# Nanobody substitutions against an X8 domain

The target is an X8 domain from Pentapetalae.

Target sequence: MLKDNNEVKTWCIAKPSSNETALSNNLQYACDNEMVDCGILEEGNACFCPNTLINHASIAMNLYYQANGHNYWDCDFMKSGLITISDPSYGDCKY

Starting nanobody, numbered sequentially rather than by an antibody scheme: DVQLQASGGGSVQAGGSLRLSCVASQNISGFYNKGWYRQVPGSQRERVALILLGLLIYAGSVEGRFTISRDNAKNSIYLQMNNLKPEDSAVYYCRAKNRGVYWGQGTQVTVSS

Predicted structure:
Amino acid sequence: MLKDNNEVKTWCIAKPSSNETALSNNLQYACDNEMVDCGILEEGNACFCPNTLINHASIAMNLYYQANGHNYWDCDFMKSGLITISDPSYGDCKY
Amino acid sequence: DVQLQASGGGSVQAGGSLRLSCVASQNISGFYNKGWYRQVPGSQRERVALILLGLLIYAGSVEGRFTISRDNAKNSIYLQMNNLKPEDSAVYYCRAKNRGVYWGQGTQVTVSS
């Protein structure tokens, strides 16, 4: 059965140009949110590697974006977020 | 359910040190977000220091003076507070988060000039 939803699926990712302060703030903001579970970023889980701040922050930003309804402002993160229609998933890590 | 007990607060002179402890009723090594917040009456609770997915993150006002650490064998997290200033006076709370959010009871820190 096809979904009635005609919207293109979108994701939020960190801009490559984001500095460490912005990424750290984004990770904190997203992972402190009560509706967001950042447990998939723990060591041993599919999205842990690569173990870099930008990877973890980018996935956390997407978790927040997906949980809050895919509004453009949910991916702003003080202008460090980028909305994409290309699935950013990699290996076993599903954004 | 996880219970957190914070302790180690007290009164010290400016420039002094305190070490806060937070003991959990069960293993919290798998809680990806844990740390310390503080609150002055009439203000919002603010982040002080976190262990977030293995990263140590500090508020700018305490960076270089405070050190967060953990001892998983004792189900504990700690906050070493050095070079204390009067503006550090607050009730300090520990917090641990996975899917749920768990707060400890506060411990008062008072820094006199």
């Amino acid at each position: 059965m096809l979904k009635d939803n005609n919207e293109v699926k979108t994701w939020c990712i960190a801009k490559p140009s984001s500095n460490e302060t912005a990424l750290s703030n984004n990770l904190q903001y997203a992972c402190d949110n009560e509706m967001v579970d950042c447990g998939i970023l723990e060591e041993g889980n599919a999205c842990f590697c690569p173990n870099t701040l930008i990877n973890h922050a980018s996935i956390a930003m997407n978790l927040y974006y997906q949980a809050n309804g895919h509004n453009y402002w949910d991916c702003d993160f003080m202008k460090s977020g980028l909305i994409t229609i290309s699935d950013p998933s990699y290996g076993d890590c599903k954004y | 359910d996880v219970q957190l007990q914070a302790s180690g607060g007290g009164s010290v002179q400016a420039g002094g040190s305190l070490r806060l402890s937070c003991v959990a009723s069960q293993n919290i090594s798998g809680f990806y977000n844990k740390g310390w917040y503080r609150q002055v009456p009439g203000s919002q609770r603010e982040r002080v220091a976190l262990i977030l997915l293995g990263l140590l993150i500090y508020a700018g006002s305490v960076e270089g003076r405070f050190t967060i650490s953990r001892d998983n064998a004792k189900n504990s997290i700690y906050l070493q507070m050095n070079n204390l200033k009067p503006e550090d006076s607050a009730v300090y709370y520990c917090r641990a988060k996975n899917r749920g959010v768990y707060w400890g009871q506060g411990t008062q820190v008072t820094v006199s000039s």

All structures and binding outcomes here are computed predictions, not measurements.

## Candidate 1: Y32L

Y32L replaces the binder's CDR1 tyrosine, which hydrogen-bonds to the backbone of target Val36 and Cys38 and rests against Asp37, Cys38, Gly39 and Glu42. The candidate underperforms the starting design in silico by a wide margin, with no reliable binding pose. Leucine lacks both the hydroxyl and the broad ring, so it probably cannot anchor this stretch of the target.

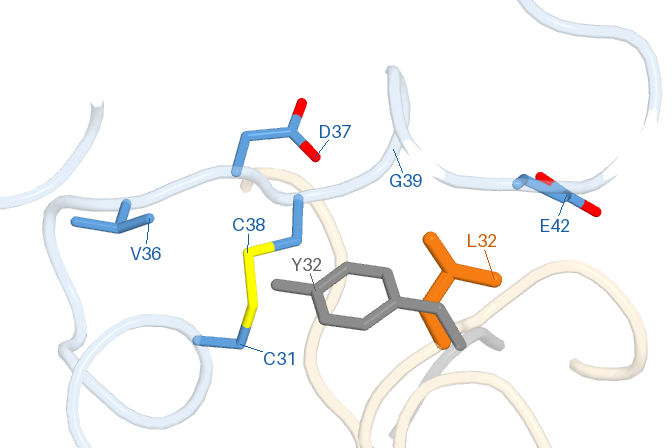
Y32L near target Val36, Cys38 and Glu42, with the old side chain gray, the new one orange and target residues blue. In every panel, a dashed line is a polar contact in that particular model; the discussion ignores those that don't recur across predictions.

## Candidate 2: N98Y and R99E

Both substitutions fall in CDR3, where Asn98 grazes target Asp37 and Arg99 packs against it in a salt bridge. The pair strongly underperforms in silico, and the binder's placement becomes uncertain. Repulsion between the new glutamate and target Asp37 is plausible, although the bulky tyrosine may also contribute.

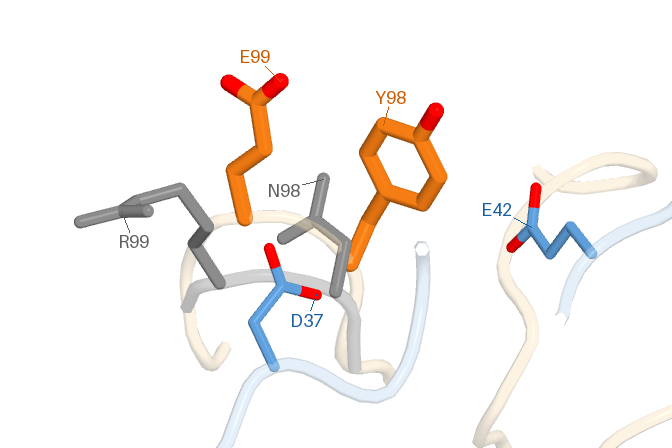
N98Y and R99E with target Asp37 and Glu42.

## Candidate 3: N33S

N33S shortens a CDR1 residue that hydrogen-bonds to target Asp32. In silico, the candidate is on a par with the starting design, which remains the running best. The serine makes no persistent contact, but binder Tyr32 gains a hydrogen bond to the backbone of target Cys31, perhaps offsetting the loss.

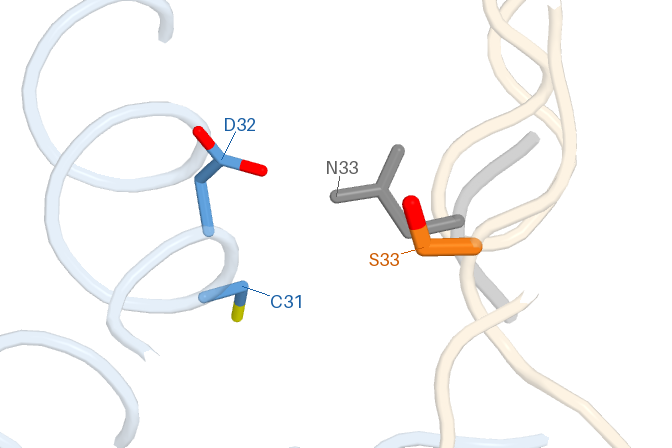
N33S beside target Cys31 and Asp32.

## Candidate 4: R99K and V101T

In CDR3, Arg99 forms a salt bridge with target Asp37, and Val101 lies against target Glu34. With R99K and V101T, the candidate outperforms the starting design in silico and becomes the running best.

Lys99 still packs on Asp37, though without the salt bridge, and Thr101 stays against Glu34. The binder's framework Arg47 gains contact with target Gln28. Threonine may suit an acidic neighbor better than valine does, but the effects of the two substitutions cannot be separated.

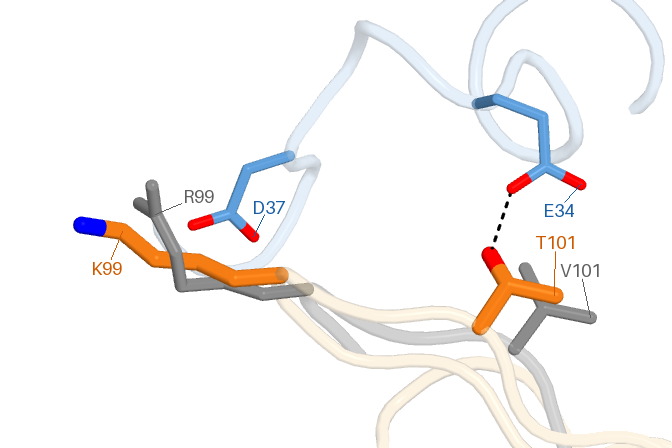
R99K and V101T with target Glu34 and Asp37.

## Candidate 5: Y32V and N33W

These substitutions alter adjacent CDR1 residues. Tyr32 bonds to the backbone of target Val36 and Cys38, while binder Asn33 now bonds to both target Asp32 and the Cys31 backbone. The result badly underperforms the running best in silico and yields no dependable pose. Losing the tyrosine could be explanation enough, given Y32L, and tryptophan may add crowding.

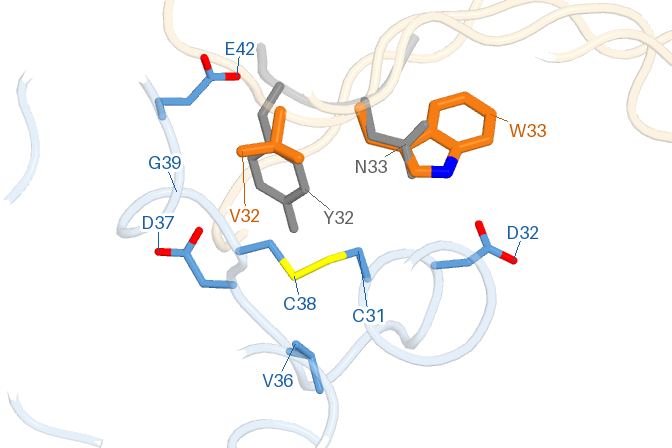
Y32V and N33W near target Cys31, Asp32, Val36 and Cys38.

## Candidate 6: K97N and K99N

Asparagine replaces two CDR3 lysines: Lys97, which hydrogen-bonds to the backbone of target Asn33 and Val36, and Lys99, which lies against target Asp37. In silico the candidate underperforms by a large margin, and no convincing complex forms. The shorter, neutral side chains probably sacrifice both reach and attraction to this acidic loop.

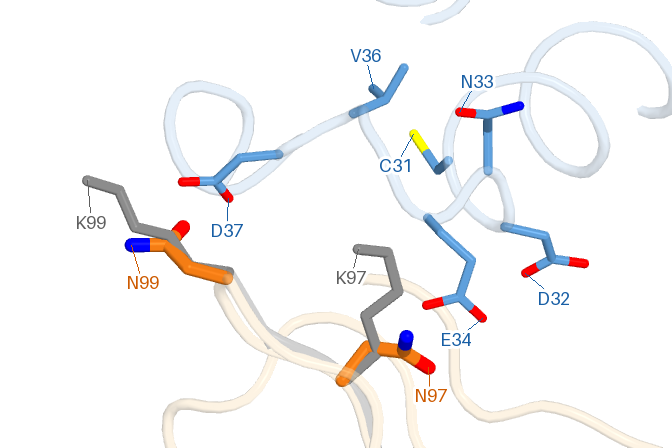
K97N and K99N laid onto the earlier design's pose, near target Asn33, Val36 and Asp37.

## Candidate 7: Y32L and K97R

Binder Tyr32 and Lys97 both hydrogen-bond to the backbone of the target loop around Val36. Changing them to leucine and arginine gives a candidate that heavily underperforms in silico, without a settled pose. Because Y32L has a similar effect alone, this says little about whether arginine can stand in for Lys97.

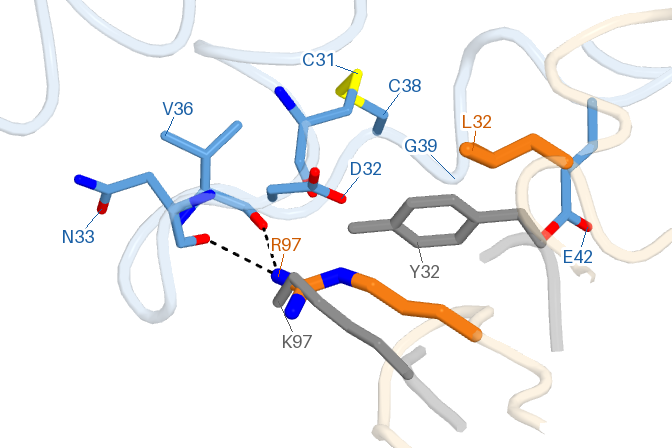
Y32L and K97R near target Asn33, Val36 and Cys38.

## Candidate 8: L53D and R95Y

Leu53 in CDR2 packs against target Leu41 and Glu42. Arg95 in CDR3 forms a salt bridge with target Asp32 and a hydrogen bond to its backbone. The double substitution sharply underperforms the running best in silico, leaving the binding mode unresolved. Either change could be responsible, since one puts a negative charge beside Glu42 and the other removes a positive partner of Asp32.

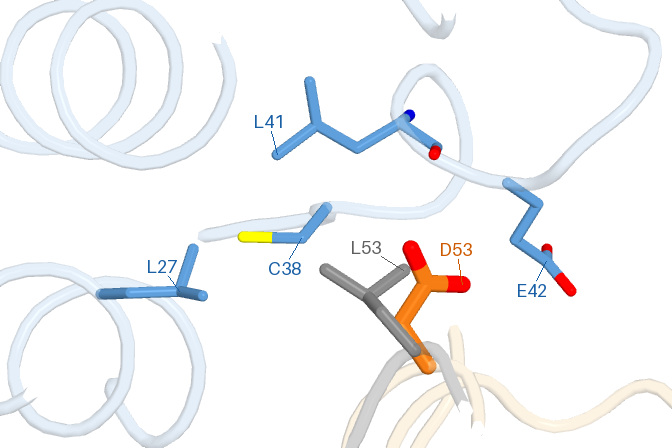
L53D laid onto the earlier design's pose, near target Leu27, Leu41 and Glu42.

## Candidate 9: L50I

L50I moves the branch point of a CDR2 side chain that only brushes target Asp32. The candidate matches the running best in silico and is not carried forward. Isoleucine makes the same marginal contact, consistent with the unchanged outcome.

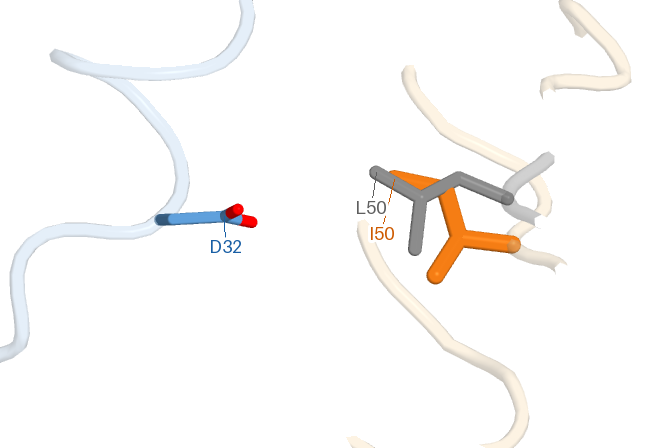
L50I beside target Asp32.

## Candidate 10: L53K

L53K puts a positive charge at the CDR2 position that rests on target Leu41 and Glu42. It underperforms severely in silico, with no trustworthy pose. Although lysine could in principle pair with Glu42, nonpolar packing against Leu41 appears to matter more. That reading also fits the candidate carrying L53D.

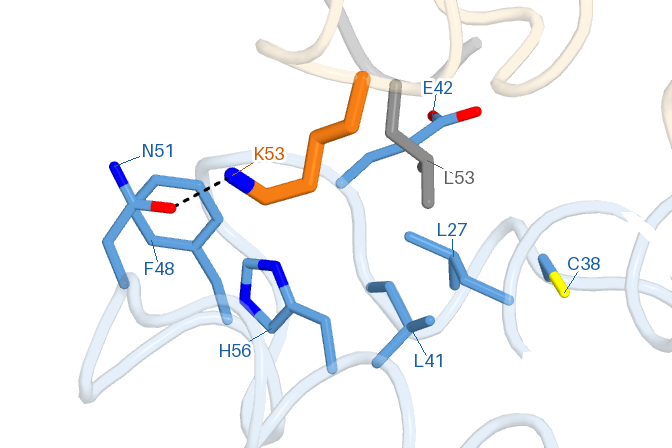
L53K near target Leu27, Leu41 and Glu42.

## Candidate 11: Y32L and K99R

Y32L removes the binder ring that spans target Asp37 to Glu42, and K99R restores the original arginine at the position facing Asp37. Together they greatly underperform the running best in silico and give no clear pose. Arginine is compatible with binding in the modelled starting complex, so the missing tyrosine is the likelier cause.

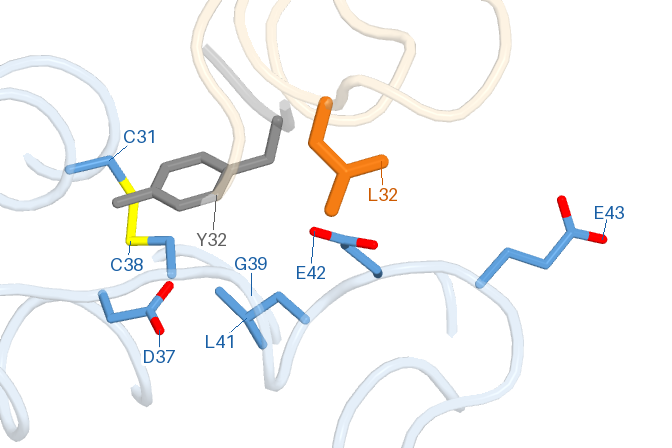
Y32L near target Asp37, Cys38, Gly39 and Glu42.

## Candidate 12: G54S and I57Y

In CDR2, Gly54 has no lasting contact with the target, and Ile57 packs against Gln28 on a target helix. The candidate with G54S and I57Y outperforms the running best in silico and takes its place.

Ser54 likewise makes no stable contact, Tyr57 lies against Gln28, and binder Leu52 gains packing on target Cys31. The ring may offer the glutamine a broader surface, or serine may steady the loop. Neither is tested alone.

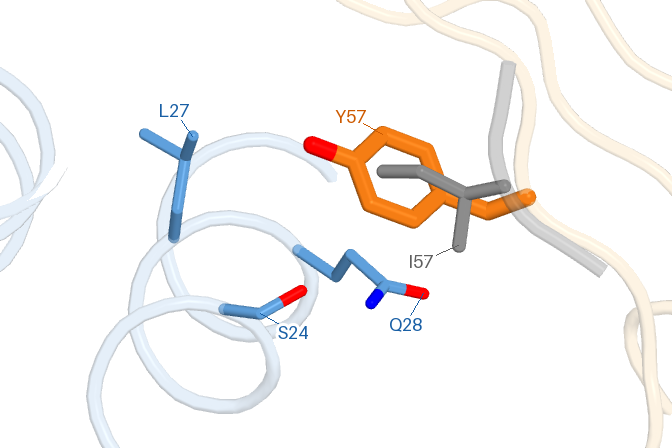
I57Y near target Ser24, Leu27 and Gln28.

## Candidate 13: L50I

L50I is now made in the design carrying Ser54 and Tyr57, where binder Leu50 packs against target Gln28. Here it outperforms the running best in silico and is kept.

Ile50 only skims target Gln28 and Asp32, but the binder's framework Tyr37 gains packing on Asp32. The benefit is therefore probably indirect, through a better fit of neighboring side chains. Since the same substitution is neutral in candidate 9, its value seems to depend on the surrounding CDR2 residues.

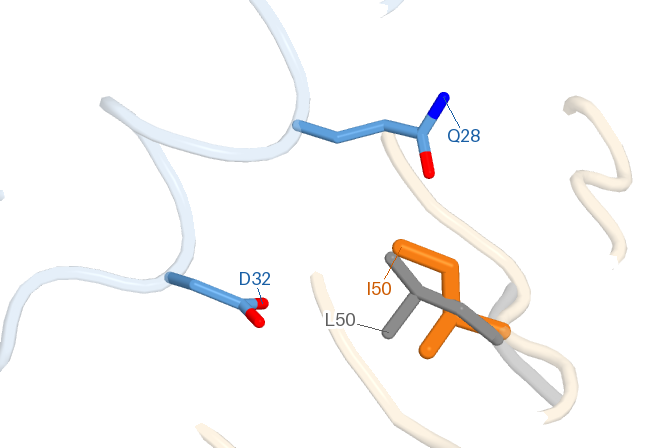
L50I with target Gln28 and Asp32.

## Candidate 14: Y57K

Y57K exchanges the CDR2 ring resting on target Gln28 for a flexible, charged chain. In silico, the candidate underperforms the running best by a long way.

Lys57 keeps the packing on Gln28 and adds hydrogen bonds to target Ser24, Asn25 and Gln28. However, binder Tyr37 loses its hydrogen bond and packing with target Asp32, and binder Arg47 loses its hydrogen bond to Gln28. The new bonds at the edge apparently do not compensate for these central losses.

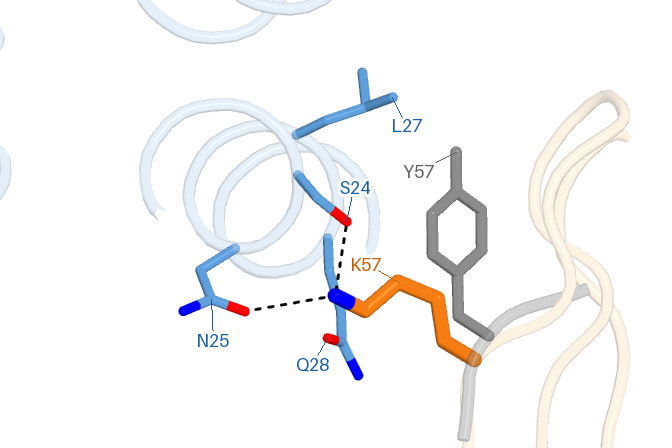
Y57K near target Ser24, Asn25 and Gln28.

## Candidate 15: L52G

L52G removes a CDR2 side chain that nestles against Leu27, Gln28 and Cys31 on the target helix. The candidate drastically underperforms in silico and cannot be placed with confidence. Glycine probably leaves this largely nonpolar patch uncovered and may also loosen the loop.

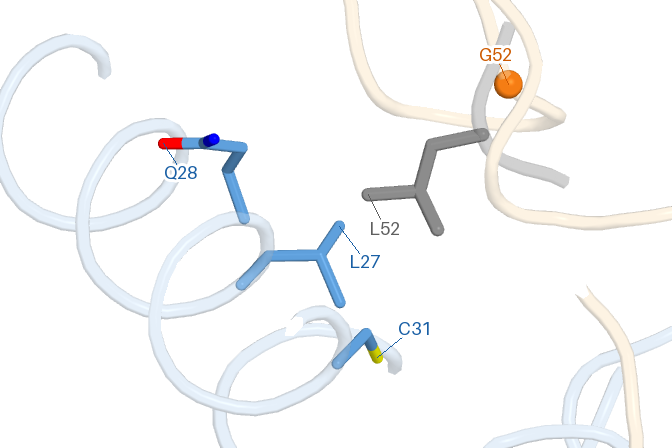
L52G beside target Leu27, Gln28 and Cys31.

## Candidate 16: K97T and T101Y

Within CDR3, Lys97 bonds to the backbone of target Asn33 and Val36, and Thr101 touches target Glu34. With K97T and T101Y, the design strongly underperforms in silico and has no well-defined pose. Threonine is probably too short to make the lysine's bonds, though crowding by the tyrosine cannot be excluded.

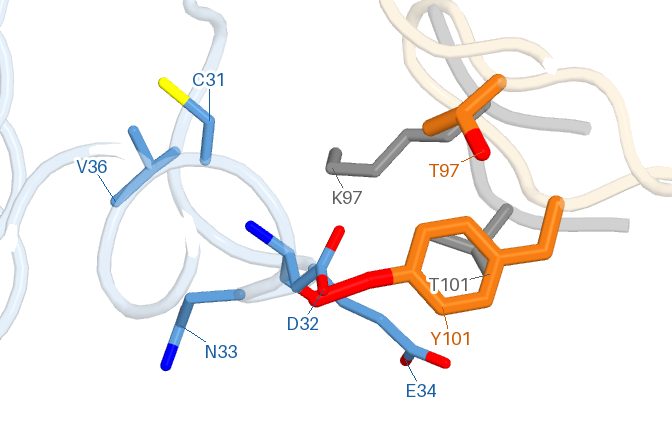
K97T and T101Y near target Asn33, Glu34 and Val36.

## Candidate 17: Y32D and K97Y

These substitutions replace binder Tyr32 and Lys97, whose hydrogen bonds hold the backbone of target Asn33, Val36 and Cys38. The candidate underperforms by a wide margin in silico, and no credible pose emerges. Besides removing both side chains, the pair adds a negative charge and takes away a positive one, which is likely unfavorable near target Asp37 and Glu42.

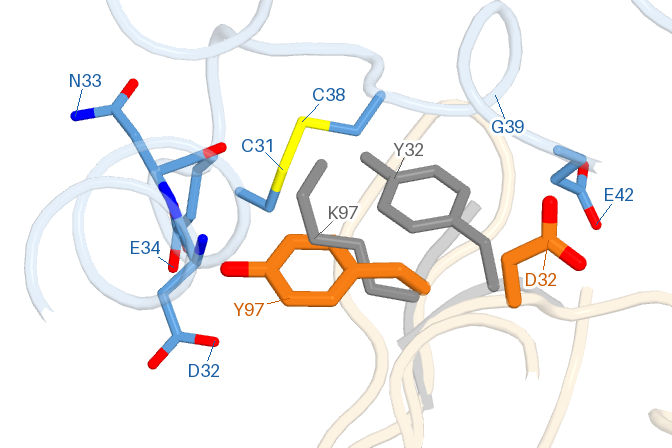
Y32D and K97Y laid onto the earlier design's pose, near target Asn33, Cys38 and Glu42.

## Candidate 18: N33R and I50N

Binder Asn33 in CDR1 hydrogen-bonds to target Asp32 and the Cys31 backbone, while Ile50 in CDR2 lightly touches target Gln28 and Asp32. N33R with I50N heavily underperforms the running best in silico.

Arg33 packs and forms a salt bridge with Asp32 and bonds to Gln28, which Asn50 just grazes. Binder Tyr32 adds a backbone hydrogen bond with target Glu42, and Thr101 bonds to target Glu34. Yet binder Tyr37 no longer packs on Asp32, and Arg47 loses its bond to Gln28. As with Y57K, new polar contacts seem to come at the expense of framework contacts, although either substitution could be the cause.

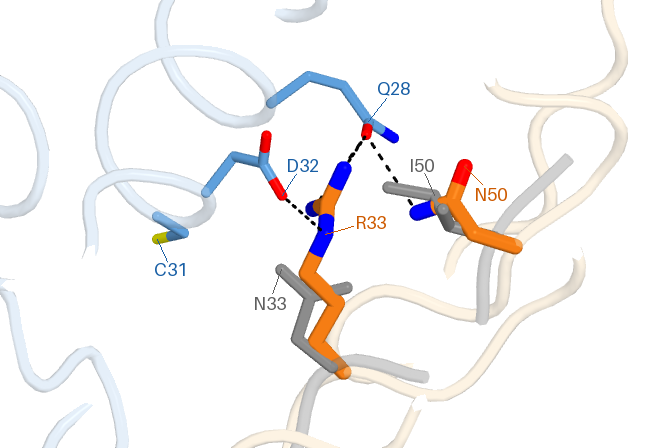
N33R and I50N with target Gln28, Cys31 and Asp32.

## Candidate 19: Y32K and Y57R

Basic residues replace binder Tyr32, which bonds to the backbone of target Val36 and Cys38, and Tyr57, which covers target Gln28. In silico this candidate greatly underperforms, with no reliable pose. Positive charge appears to be a poor replacement for ring packing even on an acidic target, in line with the other substitutions for these tyrosines.

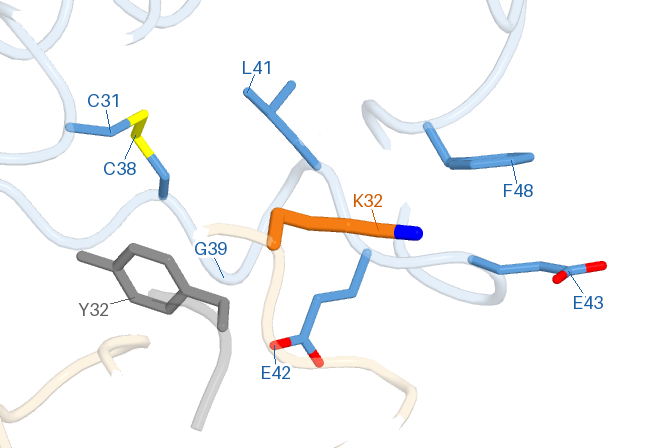
Y32K near target Cys38, Gly39 and Glu42.

## What the predictions favor

The best design overall is candidate 13, which carries L50I, G54S, I57Y, R99K and V101T. It far outperforms the starting design in silico, and its interface is predicted with confidence.

Final sequence: DVQLQASGGGSVQAGGSLRLSCVASQNISGFYNKGWYRQVPGSQRERVAIILLSLLYYAGSVEGRFTISRDNAKNSIYLQMNNLKPEDSAVYYCRAKNKGTYWGQGTQVTVSS

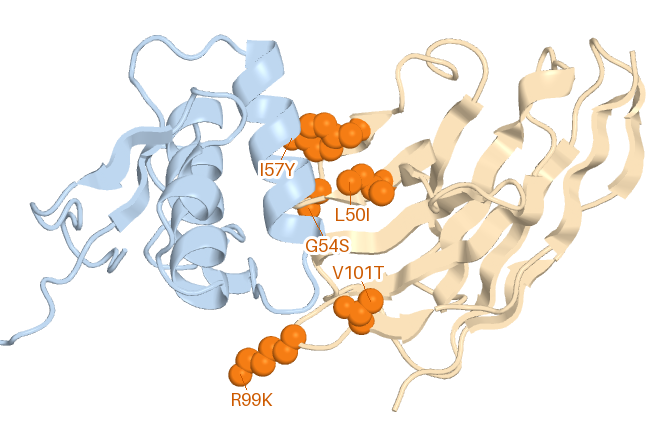
The final complex, with the target pale blue, the binder pale orange and side chains that differ from the start as orange spheres.

Along the target stretch from Asn33 to Glu42, the predictions favor side chains that reach the backbone. Binder Tyr32 supplies a hydroxyl and a ring, and every candidate lacking it loses its pose. Lys97 appears to call for a long, positive hydrogen-bond donor, although it is never changed alone. Lys99 and Thr101 are favored as a pair against target Asp37 and Glu34.

At target Asp32, the favored arrangement combines salt bridges from binder Arg47 and Arg95 with hydrogen bonds from binder Tyr37 and Asn33. Serine is tolerated at position 33, whereas the candidates with large residues there do poorly.

Against target Leu27, Cys31 and Leu41, the predictions favor nonpolar packing from binder Leu52 and Leu53. Near target Gln28, they favor Tyr57 together with Ser54, and Ile50 once those are present.

The changes to avoid are replacing binder Tyr32, stripping the side chain from Leu52, and putting a charge at position 53 or 57. Added acidic residues also appear risky, though they are tested only in pairs of substitutions. Extra hydrogen bonds or salt bridges bring no predicted benefit when the framework loses contacts with target Gln28 and Asp32.